The target was RelE, the toxin of an addiction module from the Microgenomates group, and the chain used may represent one domain of it. The binding site combined its N-terminal strand with neighbouring helices, which presented both hydrophobic and charged side chains.

Target sequence: MDLILSEDAEKDFLCLPKSQQAKVRKKFLALRDDPMSGKKLSGELSGYYSFRAWPYRVIYQINQTGKRIEVSAISHRQGAYK

Starting nanobody: QVQLVESGGGVVQTGDSLMLSCTVSGHTSSIRNIGWFRQTPRKQREFVAAIWTSDDYTIYGNSVKGRFTVSRDNAKNMVYLRMNSLKPEDTAVYFCAVAERILVGTLSESLYDYWGQGTQVTVSS

Predicted structure:
């Protein structure tokens, strides 16, 4: 299954340090082979999945019609609370 | 607007090596992936290889993995495809293409935004 980033997720990714980009990319590649491996989210984020690439959290959807994984956001868990 | 021009194609023998070049010009700052595809007359375009512009990470199609190498010269806006151990089944028109989005291991040509006109590679028995 192909994996693409939204415009916002692309900005998030390119702002990561290079070492973190490499780590997150490795997780993206693994996710292509097992799209359902992330945590299924509920409530207001129903229809979304997440996975962790410490210290980051990645939010994505599975577009079954387009046969794509669509990454919506990459955010730093700890930086958001300061 | 991005413009792509392939070069380096030709006729070679089985087992030979060949290097293709792609010159990328125009508004290059938004390019995220540069890929190589190939086309035979009776098939849709086949993904060959791609490189990410952010860190030069490379991805290869299964049929060429271990034989082909994609690389980039950022200063010259050039992308190369070194093809080793060529086989008759590698005969095709080779295209370079760019995507203005990050694509992770994409084999789908529909996600690429700009295309070159192609260069012919013919591998004789």
């Amino acid at each position: 299954m192909d994996l693409i980033l939204s415009e916002d997720a692309e900005k998030d990714f390119l702002c990561l340090p290079k070492s973190q980009q490499a780590k997150v990319r490795k997780k993206f590649l693994a996710l292509r082979d097992d799209p359902m491996s992330g945590k299924k989210l509920s409530g207001e984020l129903s229809g979304y999945y997440s996975f962790r690439a410490w210290p980051y959290r990645v939010i994505y959807q599975i577009n079954q019609t387009g046969k794509r994984i669509e990454v919506s956001a990459i955010s730093h868990r700890q930086g958001a609370y300061k | 607007q991005v413009q792509l021009v392939e070069s380096g194609g030709g006729v070679v023998q089985t087992g030979d090596s060949l290097m293709l070049s792609c010159t990328v010009s125009g508004h290059t700052s938004s390019i995220r992936n540069i890929g190589w595809f190939r086309q035979t007359p009776r098939k849709q375009r086949e993904f060959v290889a791609a490189i990410w512009t952010s860190d030069d990470y490379t991805i290869y199609g299964n049929s060429v993995k271990g034989r082909f190498t994609v690389s980039r010269d950022n200063a010259k806006n050039m992308v190369y495809l070194r093809m080793n151990s060529l086989k008759p089944e590698d005969t095709a028109v080779y295209f370079c293409a760019v995507a203005e989005r990050i694509l992770v291991g994409t084999l789908s040509e529909s996600l690429y935004d700009y295309w070159g006109q192609g260069t012919q590679v013919t591998v004789s028995s």

Residues are numbered sequentially along each chain, without an antibody numbering scheme. All structures and binding outcomes were predicted computationally, and none was measured.

In the starting model, the nanobody's CDR2 lay against the helices, its CDR3 reached along the strand, and Arg32 of its CDR1 formed a salt bridge with target Glu10. Each mutant was made from the best design so far, the incumbent, and compared with it.

## Threonine at position 55

Mutating aspartate 55 to threonine was likely a setback. The CDR2 aspartate had formed a salt bridge with target Arg25, whereas the mutant could not be placed confidently on the target. A neutral threonine presumably could not replace that charge pairing, and aspartate was retained.

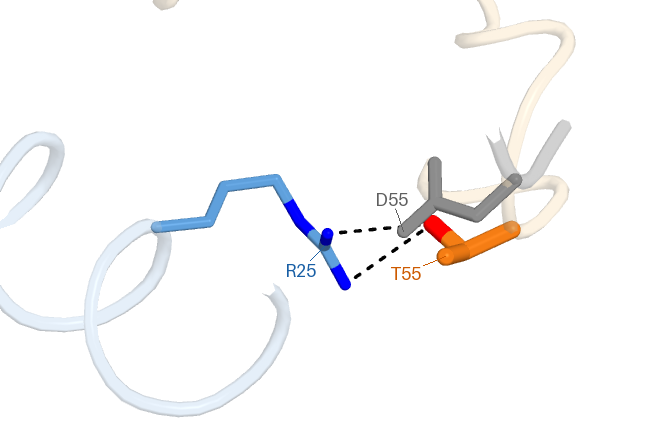
Aspartate 55 to threonine beside target Arg25, with the old side chain gray, the new one orange and the target blue. These views use one predicted model apiece and draw its polar contacts as dashes; the discussion ignores those that don't recur across predictions.

## Proline at position 104

Introduced into CDR3, valine 104 to proline compromised the predicted affinity. Valine had packed against target Leu3, Phe28 and Leu29 and made a backbone-to-backbone hydrogen bond with Leu3. No reliable complex emerged for the mutant. Proline lacks an amide hydrogen and constrains the backbone, either of which could disrupt pairing with a strand, so valine stayed.

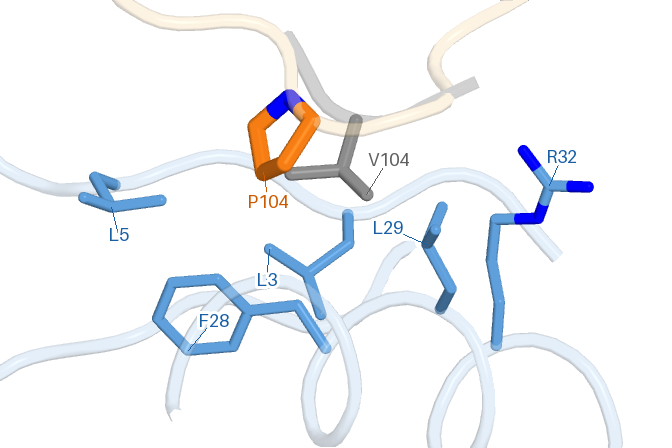
Valine 104 to proline, with target Leu3, Leu5, Phe28, Leu29 and Arg32.

## Glycine at position 108

Serine 108 to glycine probably made no real difference to modelled affinity. Both residues only grazed target Asp2, although binder Leu107 lost its backbone hydrogen bond to that aspartate. The serine side chain appeared to contribute little here, and the incumbent stood.

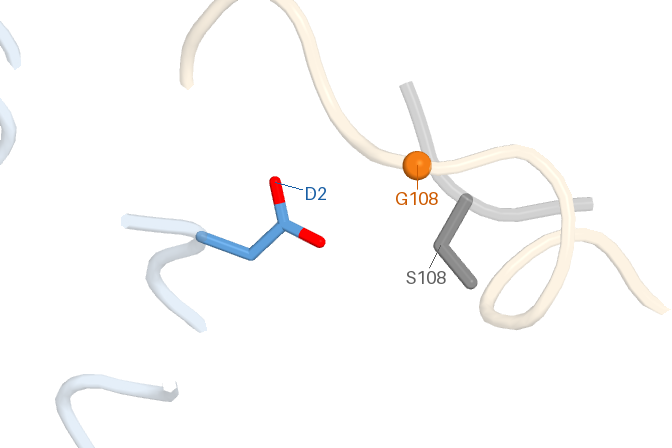
Serine 108 to glycine, near target Asp2.

## Leucine at position 57

Against the incumbent, the tyrosine 57 to leucine mutant lost on predicted affinity. The CDR2 tyrosine had rested on target Arg25 and Leu29, and with leucine the binding mode became uncertain. Hydrophobicity alone seemed insufficient, perhaps because a flat ring covers an arginine side chain better than a branched chain does. Tyrosine was kept.

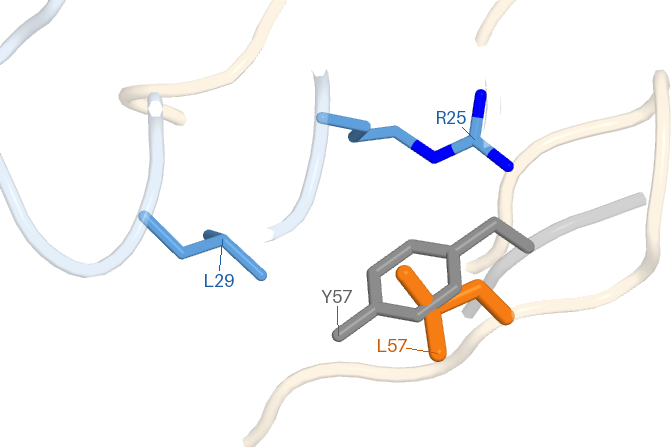
Tyrosine 57 to leucine, with target Arg25 and Leu29.

## Glutamate at position 105

Glycine 105 to glutamate was likely a step backward and was not adopted. The glycine backbone, in CDR3, had been hydrogen-bonded to target Arg32. Although an acid might be expected to suit that neighbour, the mutant gave no dependable pose, leaving the cause unresolved.

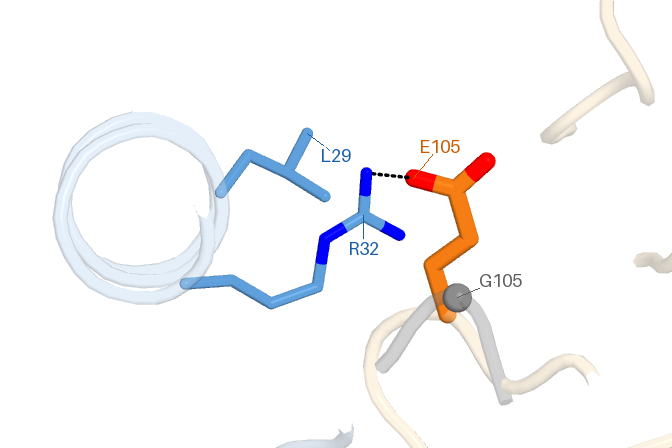
Glycine 105 to glutamate, with target Leu29 and Arg32.

## Aspartate at position 105

With glycine 105 to aspartate, the computed affinity was conserved. A salt bridge to target Arg32 replaced the backbone hydrogen bond, while binder Leu107 lost its backbone bond to target Asp2. The shorter acid apparently fitted better than glutamate, but its gain may have been offset by these losses. Glycine remained.

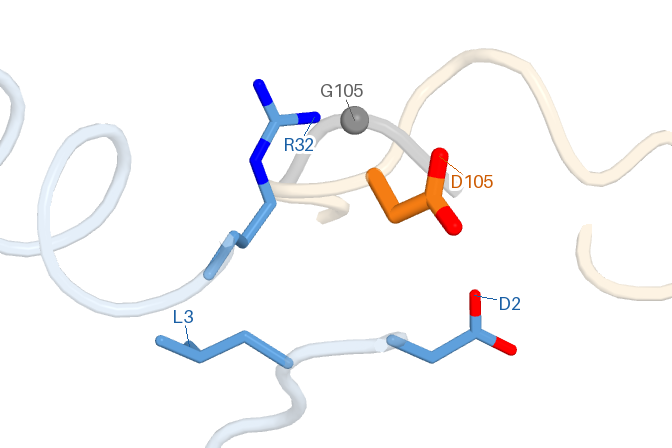
Glycine 105 to aspartate, with target Asp2, Leu3 and Arg32.

## Glutamine at position 52

For tryptophan 52 to glutamine, the prediction suggested no real change in affinity. The CDR2 tryptophan had packed against target Phe13 and Arg25, whereas glutamine merely brushed Leu14 and Arg25. Packing on target Leu5 and Glu10 also thinned, and binder Val104 lost its backbone bond to target Leu3. The contacts did not explain why this was tolerated, and tryptophan was retained.

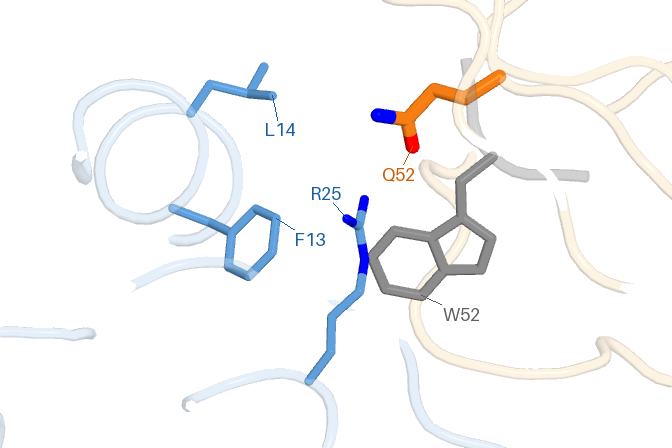
Tryptophan 52 to glutamine, with target Phe13, Leu14 and Arg25.

## Phenylalanine at position 54

The serine 54 to phenylalanine mutant won on predicted affinity and became the incumbent. Serine had made a backbone hydrogen bond to target Lys18. The new CDR2 ring instead settled on target Phe13 and Leu14, while binder Arg32 ceased to pack on that leucine. Covering this hydrophobic patch was probably worth more than a polar contact for which water could compete.

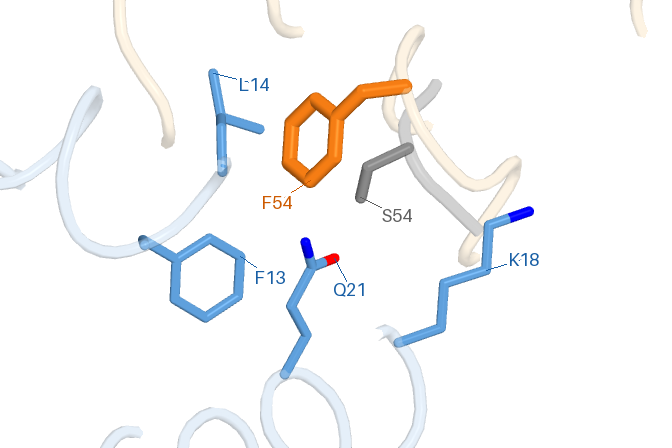
Serine 54 to phenylalanine, with target Phe13, Leu14, Lys18 and Gln21.

## Tyrosine at position 54

Phenylalanine 54 to tyrosine was likely a setback. Tyrosine preserved the packing on target Phe13 and Leu14 and added a backbone hydrogen bond to Lys18, while binder Thr106 gained packing on target Asp2. These contacts did not account for the decline, though partial burial of the hydroxyl may have been costly. Phenylalanine stayed.

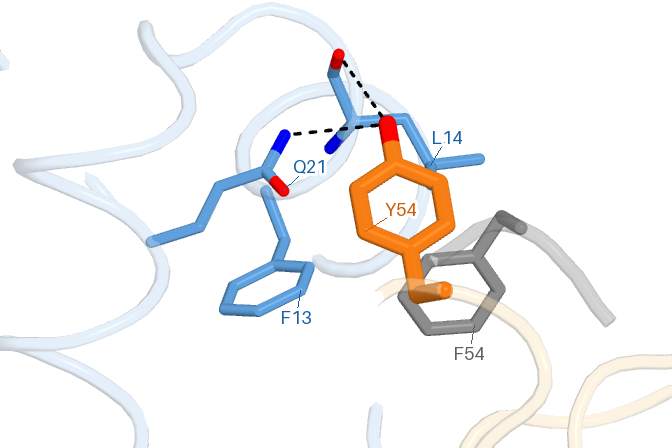
Phenylalanine 54 to tyrosine, with target Phe13, Leu14 and Gln21.

## Arginine at position 108

Introduced into the binder, serine 108 to arginine lowered the expected affinity and was discarded. Serine had made only glancing contact with target Asp2, and the mutant yielded no trustworthy complex in which to seek a salt bridge. Since glycine had been tolerated, arginine's bulk or charge was the plausible difficulty.

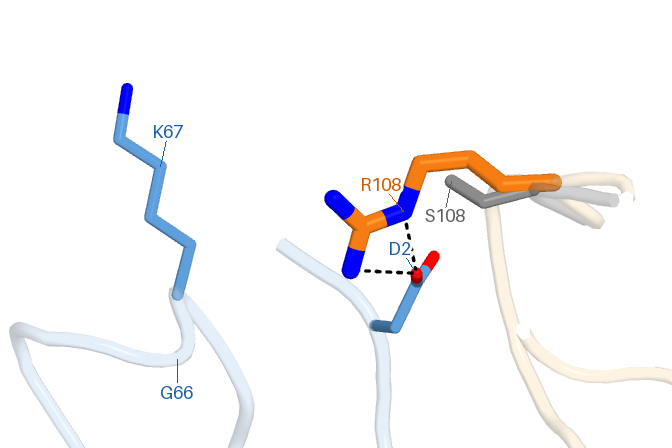
Serine 108 to arginine, with target Asp2, Gly66 and Lys67.

## Tryptophan at position 57

Tyrosine 57 to tryptophan was read as a probable gain in predicted affinity and was carried forward. In the incumbent, tyrosine packed only on target Arg25, whereas tryptophan reached both Arg25 and Leu29. Together with the leucine result, this suggested that a broad aromatic face best spanned these neighbours on the helix.

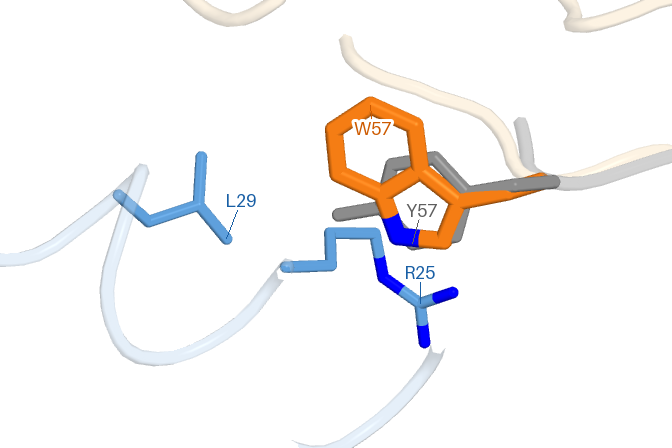
Tyrosine 57 to tryptophan, with target Arg25 and Leu29.

## Phenylalanine at position 105

Against the incumbent, the glycine 105 to phenylalanine mutant lost heavily on computed affinity. Glycine now lay just within reach of target Asp2 and Arg32, and its replacement left the binder without a well-defined placement. A large ring may have been incompatible with the local loop shape, and glycine was kept.

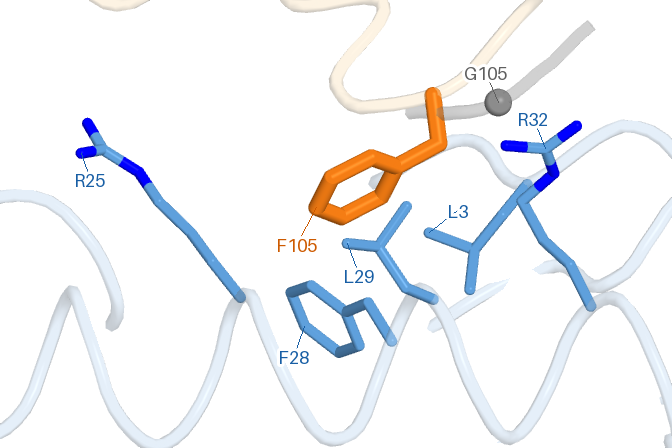
Glycine 105 to phenylalanine, with target Leu3, Arg25, Phe28, Leu29 and Arg32.

## Asparagine at position 54

Phenylalanine 54 to asparagine was likely a change for the worse. Asparagine still packed on target Leu14 and gained a hydrogen bond to Gln21, but gave up Phe13. As with serine, a polar contact seemed a poor substitute for covering both hydrophobic residues. The incumbent was unchanged.

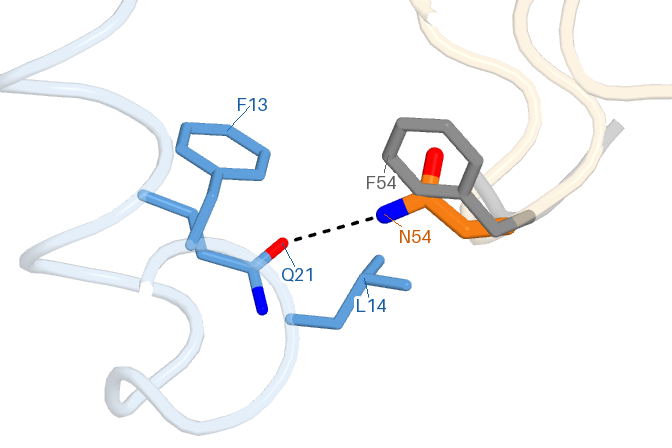
Phenylalanine 54 to asparagine, with target Phe13, Leu14 and Gln21.

## Leucine at position 59

Introduced into CDR2, isoleucine 59 to leucine left the predicted affinity about the same. Isoleucine had skimmed target Leu29 and Arg32, and leucine skimmed only the latter. This peripheral position seemed indifferent to the change in branching, and isoleucine remained.

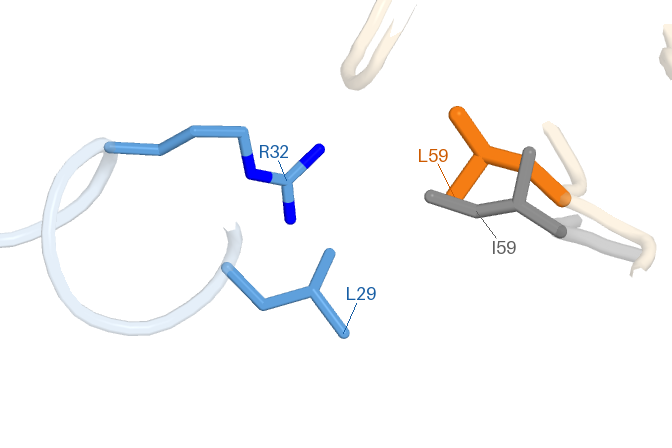
Isoleucine 59 to leucine, with target Leu29 and Arg32.

## Serine at position 103

Leucine 103 to serine probably brought a large loss in modelled affinity and was rejected. The CDR3 leucine had lain against Ile4 of the target strand, while the mutant had no convincing bound arrangement. A small polar residue may have removed hydrophobic support for the interface or for the loop itself.

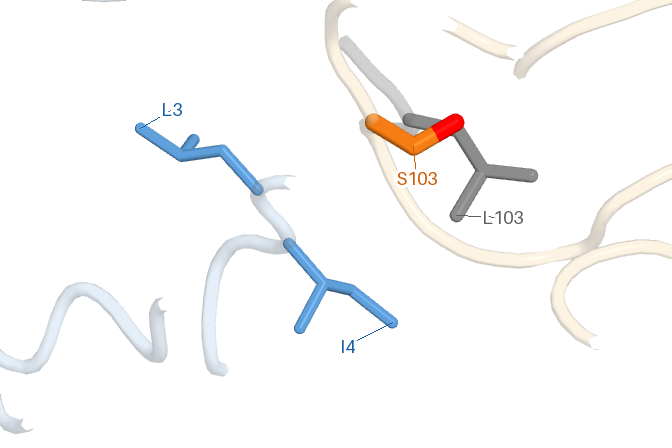
Leucine 103 to serine, with target Leu3 and Ile4.

## Isoleucine at position 103

The leucine 103 to isoleucine mutant won on predicted affinity by a wide margin and replaced the incumbent. Its own contacts did not explain this, since it gave up packing on target Ile4 and only grazed Leu3. However, binder Val104 gained packing on target Arg32, as did binder Leu107 on target Asp2. Isoleucine is hydrophobic, and its β-branching favors an extended backbone, so it may have seated the surrounding loop better.

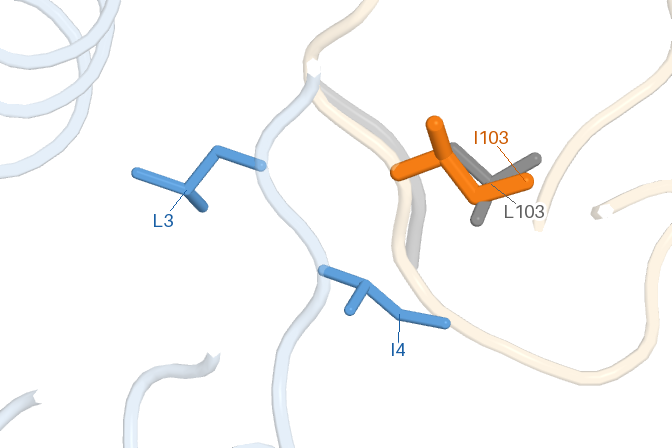
Leucine 103 to isoleucine, with target Leu3 and Ile4.

## Alanine at position 102

Isoleucine 102 to alanine was likely a severe setback. Alanine kept the backbone pairing and packing with target Leu5, but lost the packing on Glu10 and Leu14 and the backbone hydrogen bond to Glu10. Binder Val104 also stopped packing on target Leu29 and Arg32, although binder Trp52 gained target Phe28. Isoleucine, which appeared to anchor CDR3 between strand and helix, was retained.

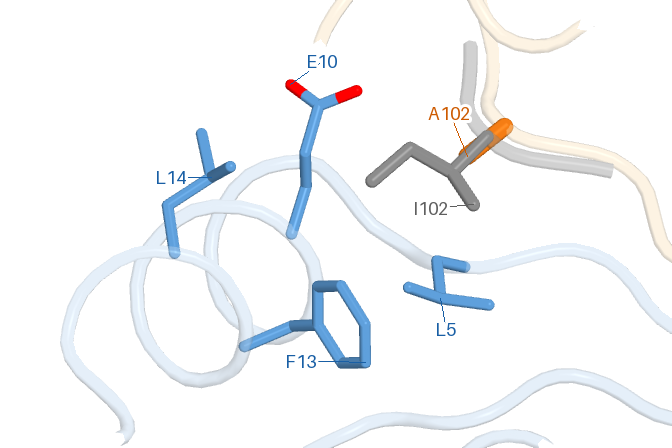
Isoleucine 102 to alanine, with target Leu5, Glu10, Phe13 and Leu14.

## Histidine at position 107

With leucine 107 to histidine, the expected affinity was compromised. The backbone hydrogen bond to target Asp2 survived, but the packing on it did not. Binder Thr106 gained a hydrogen bond to that aspartate, while binder Ile102 lost its backbone pairing with target Leu5. Leucine may have helped hold the loop along the strand, and it stayed.

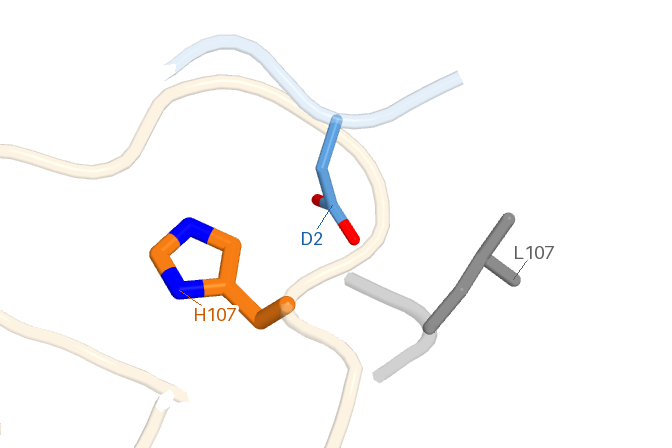
Leucine 107 to histidine near target Asp2, with the old binder laid onto the new pose.

## Phenylalanine at position 105

Tested in the current incumbent, glycine 105 to phenylalanine was predicted to cause a large loss in affinity. Where glycine had lightly touched target Asp2 and Arg32, phenylalanine packed on Arg32 and paired its backbone with target Leu3. Binder Val104, however, lost its packing on target Leu29 and Arg32, and binder Thr106 exchanged its backbone bond to target Asp2 for another hydrogen bond and packing. The ring seemed to gain contacts at its neighbour's expense, and it was not adopted.

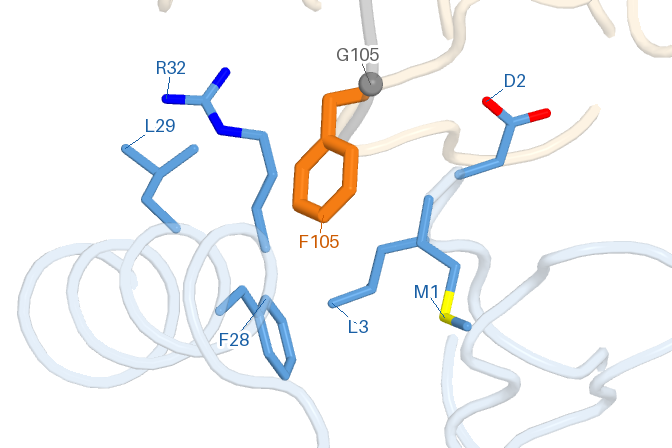
Glycine 105 to phenylalanine, with target Met1, Asp2, Leu3, Phe28, Leu29 and Arg32.

## The resulting design

The best design combined serine 54 to phenylalanine, tyrosine 57 to tryptophan and leucine 103 to isoleucine. It was predicted to bind far better than the starting nanobody, and its interface was modelled with confidence.

Final sequence: QVQLVESGGGVVQTGDSLMLSCTVSGHTSSIRNIGWFRQTPRKQREFVAAIWTFDDWTIYGNSVKGRFTVSRDNAKNMVYLRMNSLKPEDTAVYFCAVAERIIVGTLSESLYDYWGQGTQVTVSS

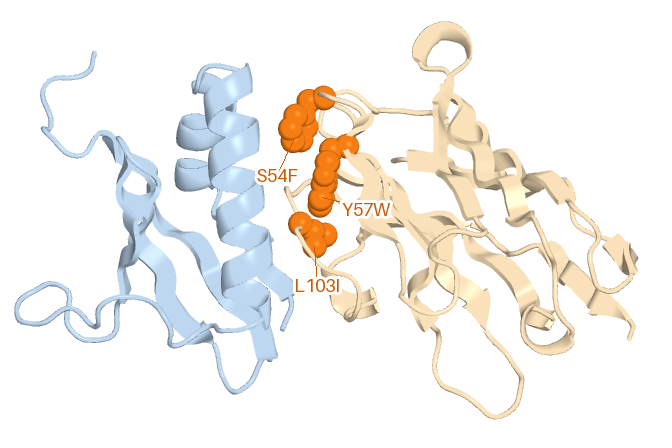
The final complex, with the target pale blue, the binder pale orange and the side chains that differ from the start as orange spheres.

Against the helices, the predictions favored an aromatic CDR2, with phenylalanine at 54 over target Phe13 and Leu14, tryptophan at 57 across target Arg25 and Leu29, and aspartate at 55 to pair with that arginine. Positions 52 and 59 were more permissive, each accepting the one substitution tried.

Along the strand, they favored a hydrophobic, β-branched run in CDR3. Binder Ile102 and Val104 paired their backbones with target Leu5 and Leu3 while packing against the helices, Ile103 apparently supported that arrangement, and Leu107 rested on target Asp2. Position 105 suited glycine or aspartate, and 108 suited serine or glycine.

The predictions argued against proline at 104, small side chains at 102 or 103, glutamate or phenylalanine at 105, histidine at 107 and arginine at 108. In CDR2, they disfavored polar groups at 54, loss of the charge at 55 and loss of the ring at 57. Overall, they rewarded hydrophobic coverage and a well-seated CDR3 more than additional polar contacts.